Designing a minibinder against a CopC domain-containing protein

A leucine on a loop of the target, a CopC domain-containing protein from Alphaproteobacteria, was the landmark of this site. It offered a hydrophobic knob beside a glutamate, a lysine and strands bearing histidines and threonines.

Target sequence: MKTTACTLALLSCLLFDGSAWAHAHLQAEAPAAGGTVGTAPAALSLTFSEGLEIKLSGVTLKGSDGKAVSTGAPSLSPSDDKVMMVPITGQLGAGIYTVEWHALAKDGHTTHGTYQFTVGH

Starting binder, 92 residues: PFSLDGFSEDNLEIFRILIGKRRGRPIAEENLDEVAASMAEIFEEAGSDDEEAVLEYALREFREDLGAPNMTFSDDVKEAIRRAFRAYRAAQ

Predicted structure:
């Protein structure tokens, strides 16, 4: 009768369901997290759960050697203030790339995270 | 103190957000004097006449206030901070 220790943690999370007050969370990205693309992308696209203050949001793109890859200024998609577009102005050879992002949501809260993608061949 | 007259509404909104985070409360649109006073404190704490050194100090302070240690700032925001420092210096 070894039951339910895990369910206690689940119940605690449900009691604090304040998702209407949630910070901007990364929901989707292109190139996809953990994904592989055959050719170097011209830009990063990051979709968040809330609209962004774009002038105080952005990314750092690093190659597998830890060196930053040059990027242009972040902008919002013309049709969606939850979508950050970041031009890639440096060169991307084949390899694994790390995206470190930070976002200031319209509600005033900051979030950050990382993900990786691979450029093939 | 110094004046923030002549800054664009976009830049003033950015300054209010940054100072609001620093103060732990939103800054109302009409309270530009409070924004300028807080920015003057930062510029004085930087303790340098080198505009780029002051900019780097201010950005570090704002990253800490935002809880975003890896945050990058757009060239537009950086230039707005430089212009604010120039206005601060001119008023001294």
């Amino acid at each position: 009768m070894k039951t339910t220790a895990c369910t206690l943690a689940l119940l605690s999370c449900l009691l604090f369901d304040g998702s209407a007050w949630a910070h901007a969370h990364l929901q989707a990205e292109a190139p996809a997290a953990g994904g592989t693309v055959g050719t170097a992308p011209a830009a990063l696209s990051l979709t968040f759960s809330e609209g962004l203050e774009i002038k105080l949001s952005g990314v750092t793109l690093k190659g597998s050697d830890g060196k930053a890859v040059s990027t242009g200024a972040p902008s919002l998609s013309p049709s969606d203030d939850k979508v950050m577009m970041v031009p890639i102005t440096g060169q991307l050879g084949a390899g694994i790339y790390t995206v470190e992002w930070h976002a200031l949501a319209k509600d005033g809260h900051t979030t950050h995270g990382t993900y990786q993608f691979t450029v093939g061949h | 103190p110094f004046s923030l007259d002549g800054f664009s509404e976009d830049n003033l909104e950015i300054f209010r957000i940054l100072i609001g985070k620093r103060r732990g409360r939103p800054i109302a649109e009409e309270n530009l004097d409070e924004v300028a006073a807080s920015m003057a404190e930062i510029f004085e704490e930087a303790g340098s006449d080198d505009e780029e050194a002051v900019l780097e100090y201010a950005l570090r302070e704002f990253r800490e206030d935002l809880g975003a240690p890896n945050m990058t700032f757009s060239d537009d925001v950086k230039e707005a901070i430089r212009r604010a420092f120039r206005a601060y210096r001119a008023a001294q």

Every structure and outcome here reflects a computed picture of the interface, with nothing measured in a laboratory.

At the start, binder residues Ile17 and Leu18 of helix 1 surrounded that leucine, Leu56, together with Met71 and Phe73 of the loop after helix 3. Binder Leu66 and Thr72 made backbone hydrogen bonds to target Thr110 and His102, respectively. Each variant was built from and compared with the parent sequence, meaning the best design up to that point.

1. I17W+N70D replaced binder Ile17, which rested against target Glu53 and Leu56, and loop residue Asn70, which grazed target Thr60 and Glu100. Applied to the parent sequence, the pair was predicted to disfavor binding strongly and was dropped. No reliable bound arrangement emerged. Tryptophan may have crowded Leu56, or aspartate may have repelled Glu100, but the effects could not be separated.

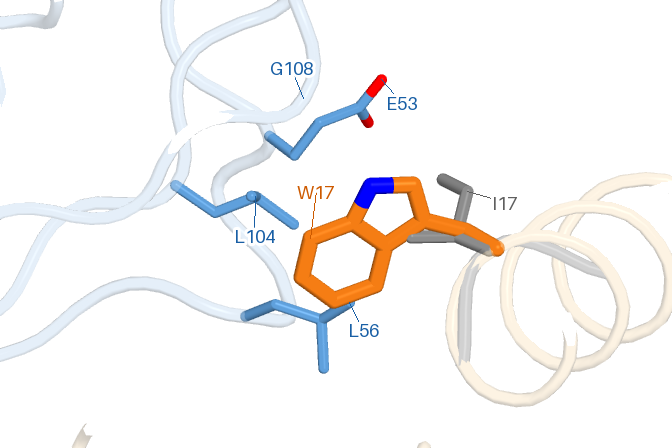
I17W is laid onto the parent's pose, with the old side chain gray, the new one orange and target Glu53, Leu56, Leu104 and Gly108 blue. Here and below, any dashes link polar atoms that lie close in one sampled model; the discussion ignores those that don't recur across predictions.

2. I14Y replaced a helix 1 isoleucine that lay against target Lys55. The variant was worth a look because it impaired predicted binding, and it was set aside. The binder could not be placed with confidence, perhaps because a long, rigid ring fitted poorly where a compact aliphatic group had been.

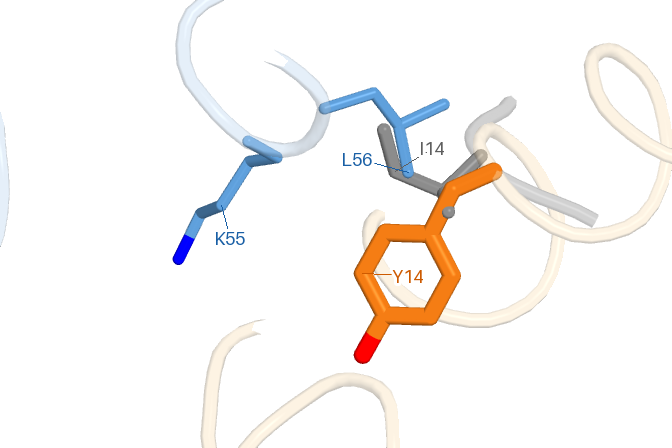
I14Y is shown beside target Lys55 and Leu56.

3. M71Q+T72S altered the binder loop, where Met71 touched target Leu56 and His102 and the Thr72 backbone bonded to His102. With both replacements in place, the binder was expected to bind more loosely, so the parent sequence stayed. Its position on the target became uncertain. A polar amide plausibly made a poor substitute for methionine in a hydrophobic contact, although the serine may also have contributed.

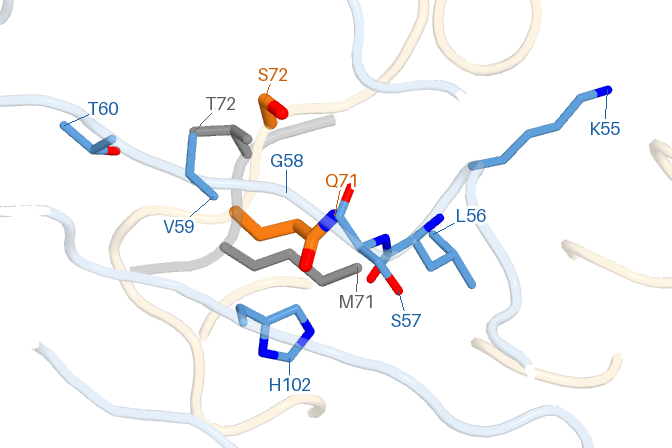
M71Q+T72S is shown with the target stretch from Lys55 to Thr60 and with His102.

4. A68I enlarged a binder loop alanine that had no lasting contact with the target. The replacement favored predicted binding and entered the parent sequence. Ile68 lay against target His102, Thr110 and His112. Histidine rings and threonine methyl groups offer useful packing surfaces despite belonging to polar residues, and alanine had probably been too short to reach them.

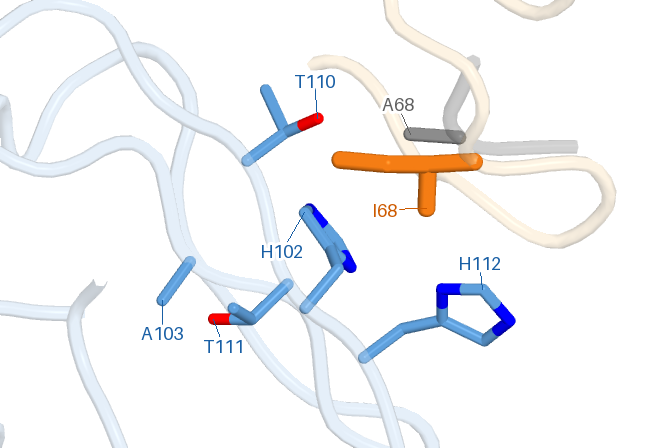
A68I is shown near target His102, Thr110 and His112.

5. T72I replaced the loop threonine whose backbone bonded to target His102. This variant was of interest because it left computed binding about the same, and threonine was retained. Ile72 leaned on His102, but the hydrogen bond was gone, suggesting a roughly even exchange of polar contact for packing.

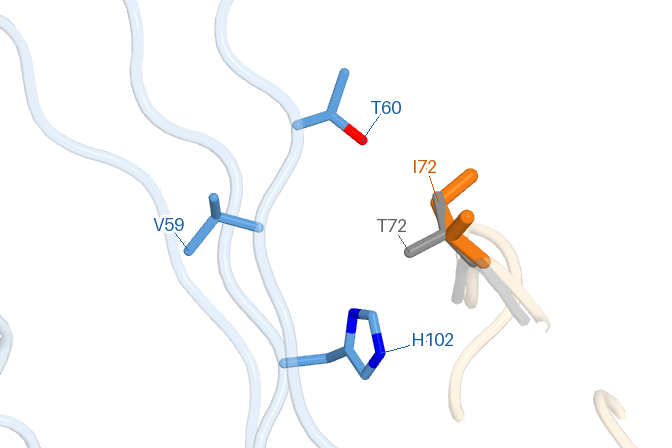
T72I is shown with target Val59, Thr60 and His102.

6. E13R reversed a charge on helix 1. Binder Glu13 had started near the like-charged target Glu53, though it made no steady contact in the parent sequence. Once arginine was introduced, the binder was predicted to bind more tightly, and the variant became the parent. Arg13 formed a salt bridge with Glu53, which apparently outweighed its closeness to the positive target Lys106. Elsewhere, binder Asp10 gained a salt bridge to target Lys55, and binder Thr72 gained a hydrogen bond to target His102.

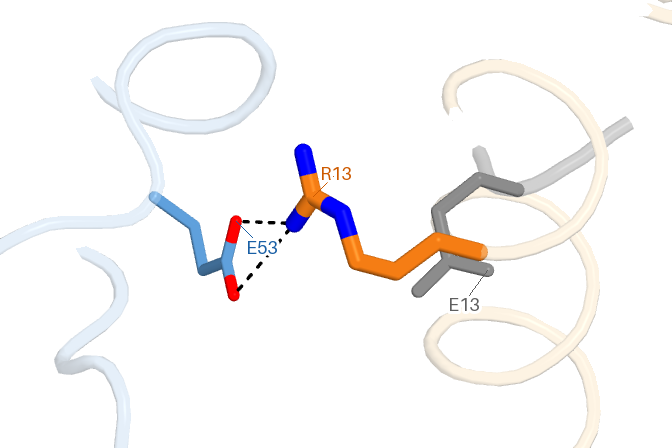
E13R is shown opposite target Glu53.

7. D10K+L18F changed two helix 1 residues: Asp10, which touched and paired its charge with target Lys55, and Leu18, which contacted target Leu56. Together they greatly disfavored modelled binding and were discarded. No credible complex was obtained. Lysine probably turned an attraction into a repulsion, while phenylalanine may have been too bulky beside Leu56, but neither was tested alone.

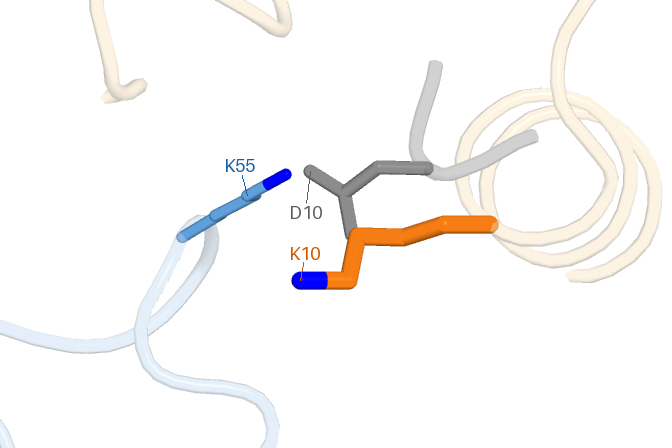
D10K is shown opposite target Lys55.

8. E64K+L66F changed helix 3, where Glu64 had no stable target contact and Leu66 met target Thr110 through packing and a backbone hydrogen bond. The pair merited attention because it improved predicted binding, and both were carried forward. Phe66 rested on Thr110 without that bond, while Lys64 found no partner. Binder Ser74 gained packing and a backbone-to-backbone hydrogen bond with target Lys55, and binder Lys21 lost its bond to the backbone of target Gly108. The ring may have reseated the binder, though a longer-range effect of the charge reversal remained possible.

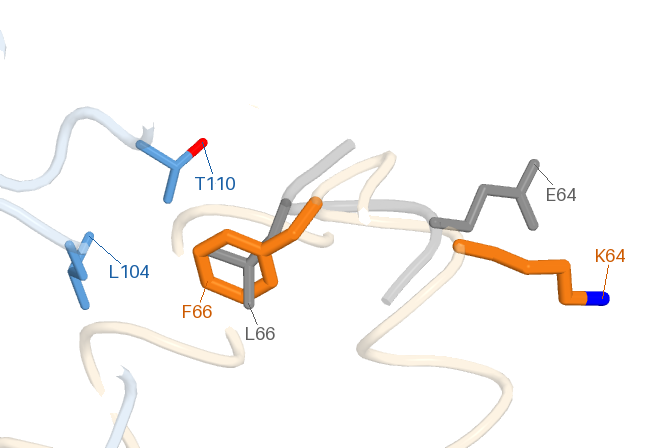
E64K+L66F is shown with target Leu104 and Thr110.

9. S38P replaced a helix 2 serine that did not engage the target. With proline in place, the binder was expected to bind much as before, and the parent sequence stood. Pro38 made no steady contact either. Binder Ile17 lost touch with target Leu56, at no evident cost.

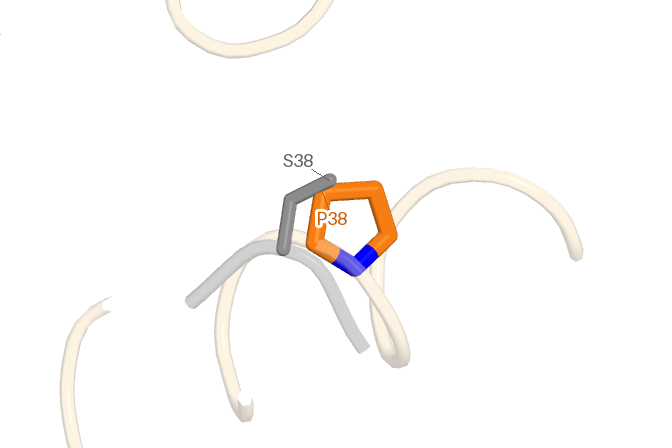
S38P is shown with no target residue close enough to draw.

10. I17Y+F66Q replaced binder Ile17, which contacted target Glu53 and Leu56, and binder Phe66, which rested on target Thr110. Applied to the parent sequence, it disfavored computed binding and was not kept. Tyr17 reached target Leu56, Leu104 and Gly108, while Gln66 hydrogen-bonded to Thr110. These contacts may not have repaid the lost packing or the cost of taking polar groups out of water, and either replacement could have been responsible.

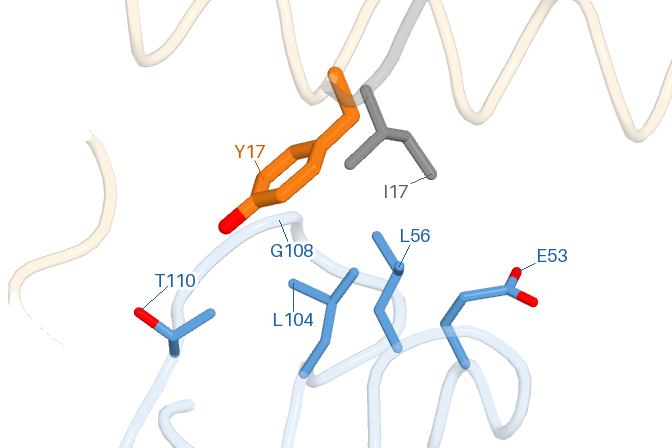
I17Y is shown among target Glu53, Leu56, Leu104, Gly108 and Thr110.

11. N70R replaced the loop asparagine, which by then hydrogen-bonded to target Glu100. It was worth a look because predicted binding hardly moved, and asparagine stayed. Arg70 formed a salt bridge with Glu100 but also approached target Lys62, so attraction and repulsion may have cancelled.

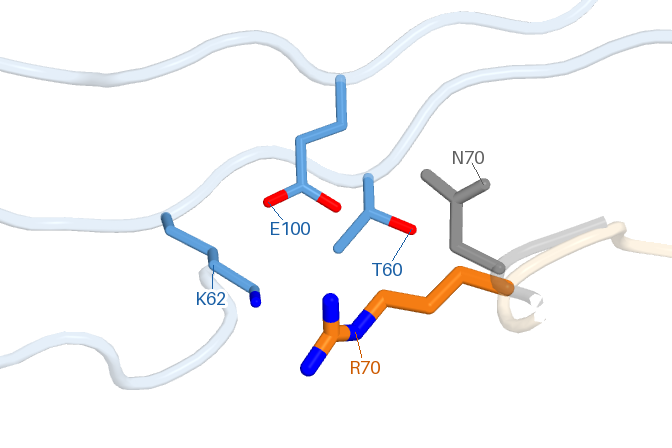
N70R is shown with target Thr60, Lys62 and Glu100.

12. G67H added a side chain at a binder loop position with no persistent target contact. Once it was added, the binder was modelled to bind about as before, and glycine was kept. His67 only brushed target His112, and binder Ile17 slipped off target Leu56. The new ring probably covered too little surface to matter.

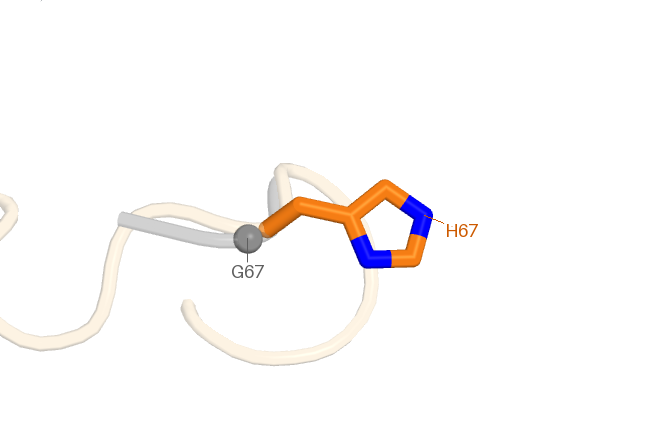
G67H is shown with no target residue within drawing range.

13. I68V+S74H changed two loop residues. Ile68 touched target His102, Thr110 and His112, while Ser74 lay against target Lys55 and bonded to its backbone. The combination favored predicted binding and became the parent sequence. Val68 kept both histidine contacts but not Thr110, and His74 preserved the serine's interactions. Binder Phe66 gained a backbone hydrogen bond to Thr110, while binder Ile14 left Lys55. This variant alone could not apportion the credit.

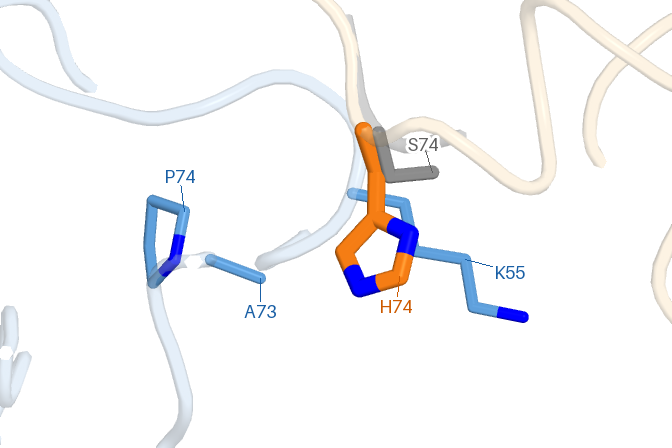
S74H is shown beside target Lys55, Ala73 and Pro74.

14. H74S restored serine in place of the binder histidine that touched and backbone-bonded to target Lys55. The reversal was instructive because it impaired predicted binding, so histidine stayed. Ser74 made the same contacts, although binder Ile17 lost its packing with target Leu56. Since Val68 was unchanged, His74 itself contributed in this background, but its direct contacts did not explain why.

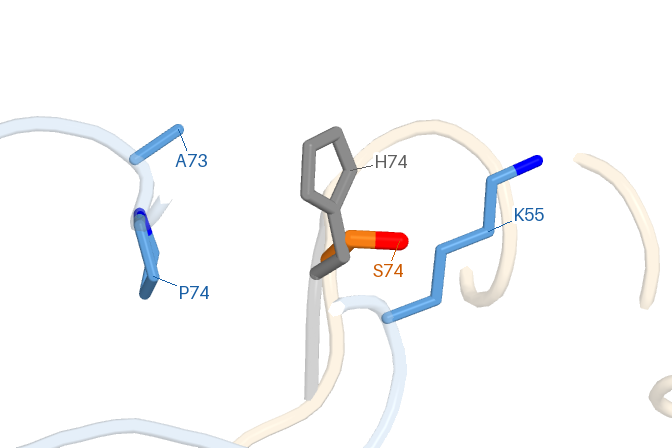
H74S is shown beside target Lys55, Ala73 and Pro74.

15. H74Y put a larger ring in place of the same histidine against target Lys55. With tyrosine installed, the binder was expected to bind about as well, and the parent sequence was retained. Tyr74 left Lys55 to lie on target Gly58, Ala73 and Pro74 and bond to the backbone of Val59. Binder Ile14 regained Lys55, binder Asp10 lost its salt bridge, and binder Thr72 moved a hydrogen bond from target His102 to Thr60. Gains and losses apparently balanced.

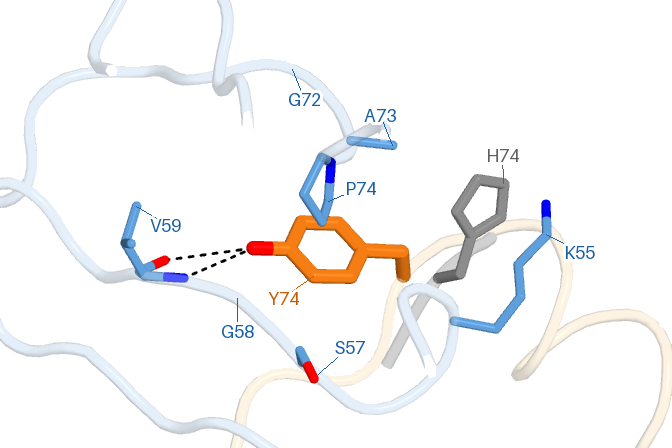
H74Y is shown with target Lys55, Gly58, Val59, Ala73 and Pro74.

16. D76S removed a helix 4 carboxylate that formed a salt bridge with target Lys55. Applied to the parent sequence, it was computed to be roughly binding-neutral and was not taken up. Ser76 hydrogen-bonded to Lys55 instead. A neutral partner may have sufficed because binder Asp10 still supplied a countercharge.

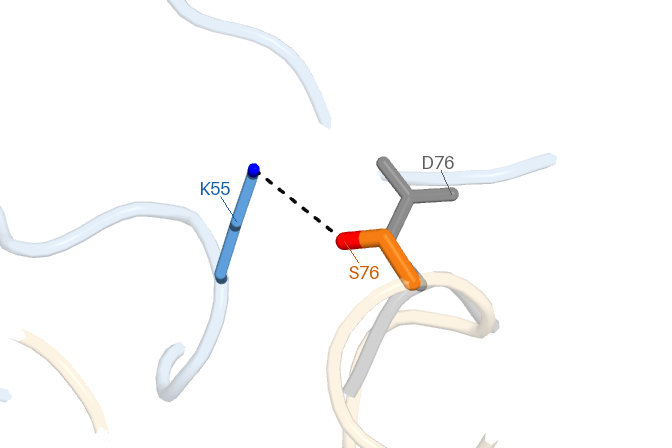
D76S is shown next to target Lys55.

17. T72H+H74W enlarged two loop residues: Thr72, hydrogen-bonded to target His102, and His74, which held target Lys55 by packing and a backbone bond. The pair deserved a look because it severely impaired predicted binding, and it was rejected. The binder had no dependable placement. Added bulk may have pulled the loop backbone from its partners, although neither replacement could be blamed alone.

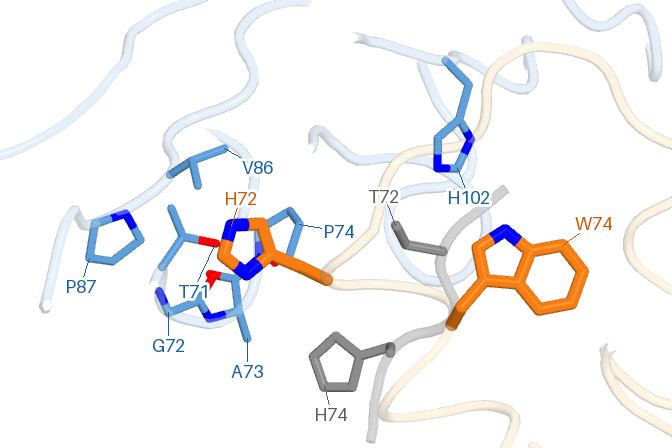
T72H+H74W is laid onto the parent's pose near target Ala73, Pro74, Val86, Pro87 and His102.

The best design overall was variant 13, which differed from the start by E13R+E64K+L66F+A68V+S74H. It was predicted to bind far better than the starting binder, and its interface was modelled with confidence.

Final binder: PFSLDGFSEDNLRIFRILIGKRRGRPIAEENLDEVAASMAEIFEEAGSDDEEAVLEYALREFRKDFGVPNMTFHDDVKEAIRRAFRAYRAAQ

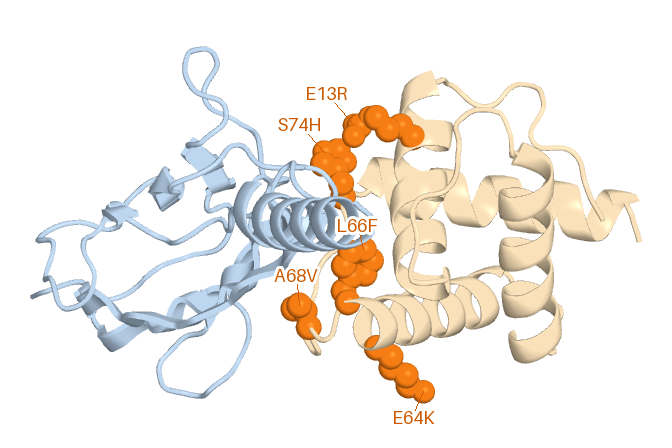
The final complex is shown with the target pale blue, the binder pale orange and the side chains that differ from the start as orange spheres.

The predictions favored a hydrophobic cup around target Leu56, formed by binder Ile14, Ile17, Leu18, Met71, Phe73 and Val77. On the target strands, they favored a branched aliphatic residue at binder position 68 against His102 and His112. Binder Phe66 covered target Leu104 and Thr110, although its benefit was never separated from that of Lys64.

Around this core, they favored complementary charge, with arginine at binder position 13 facing target Glu53 and aspartate at 10 facing target Lys55. Binder Thr72 and His74 tied the loop backbone to target His102 and Lys55. At 74, histidine did better than serine and about as well as tyrosine. There was also latitude for isoleucine at 72, arginine at 70 and serine at 76.

The predictions argued against tyrosine at binder position 14. Less certainly, since the evidence came from paired replacements, they also argued against aromatic residues at 17 and 18, glutamine at 66 or 71, bulky rings at 72 and 74 together, and like charges facing target Lys55 or Glu100.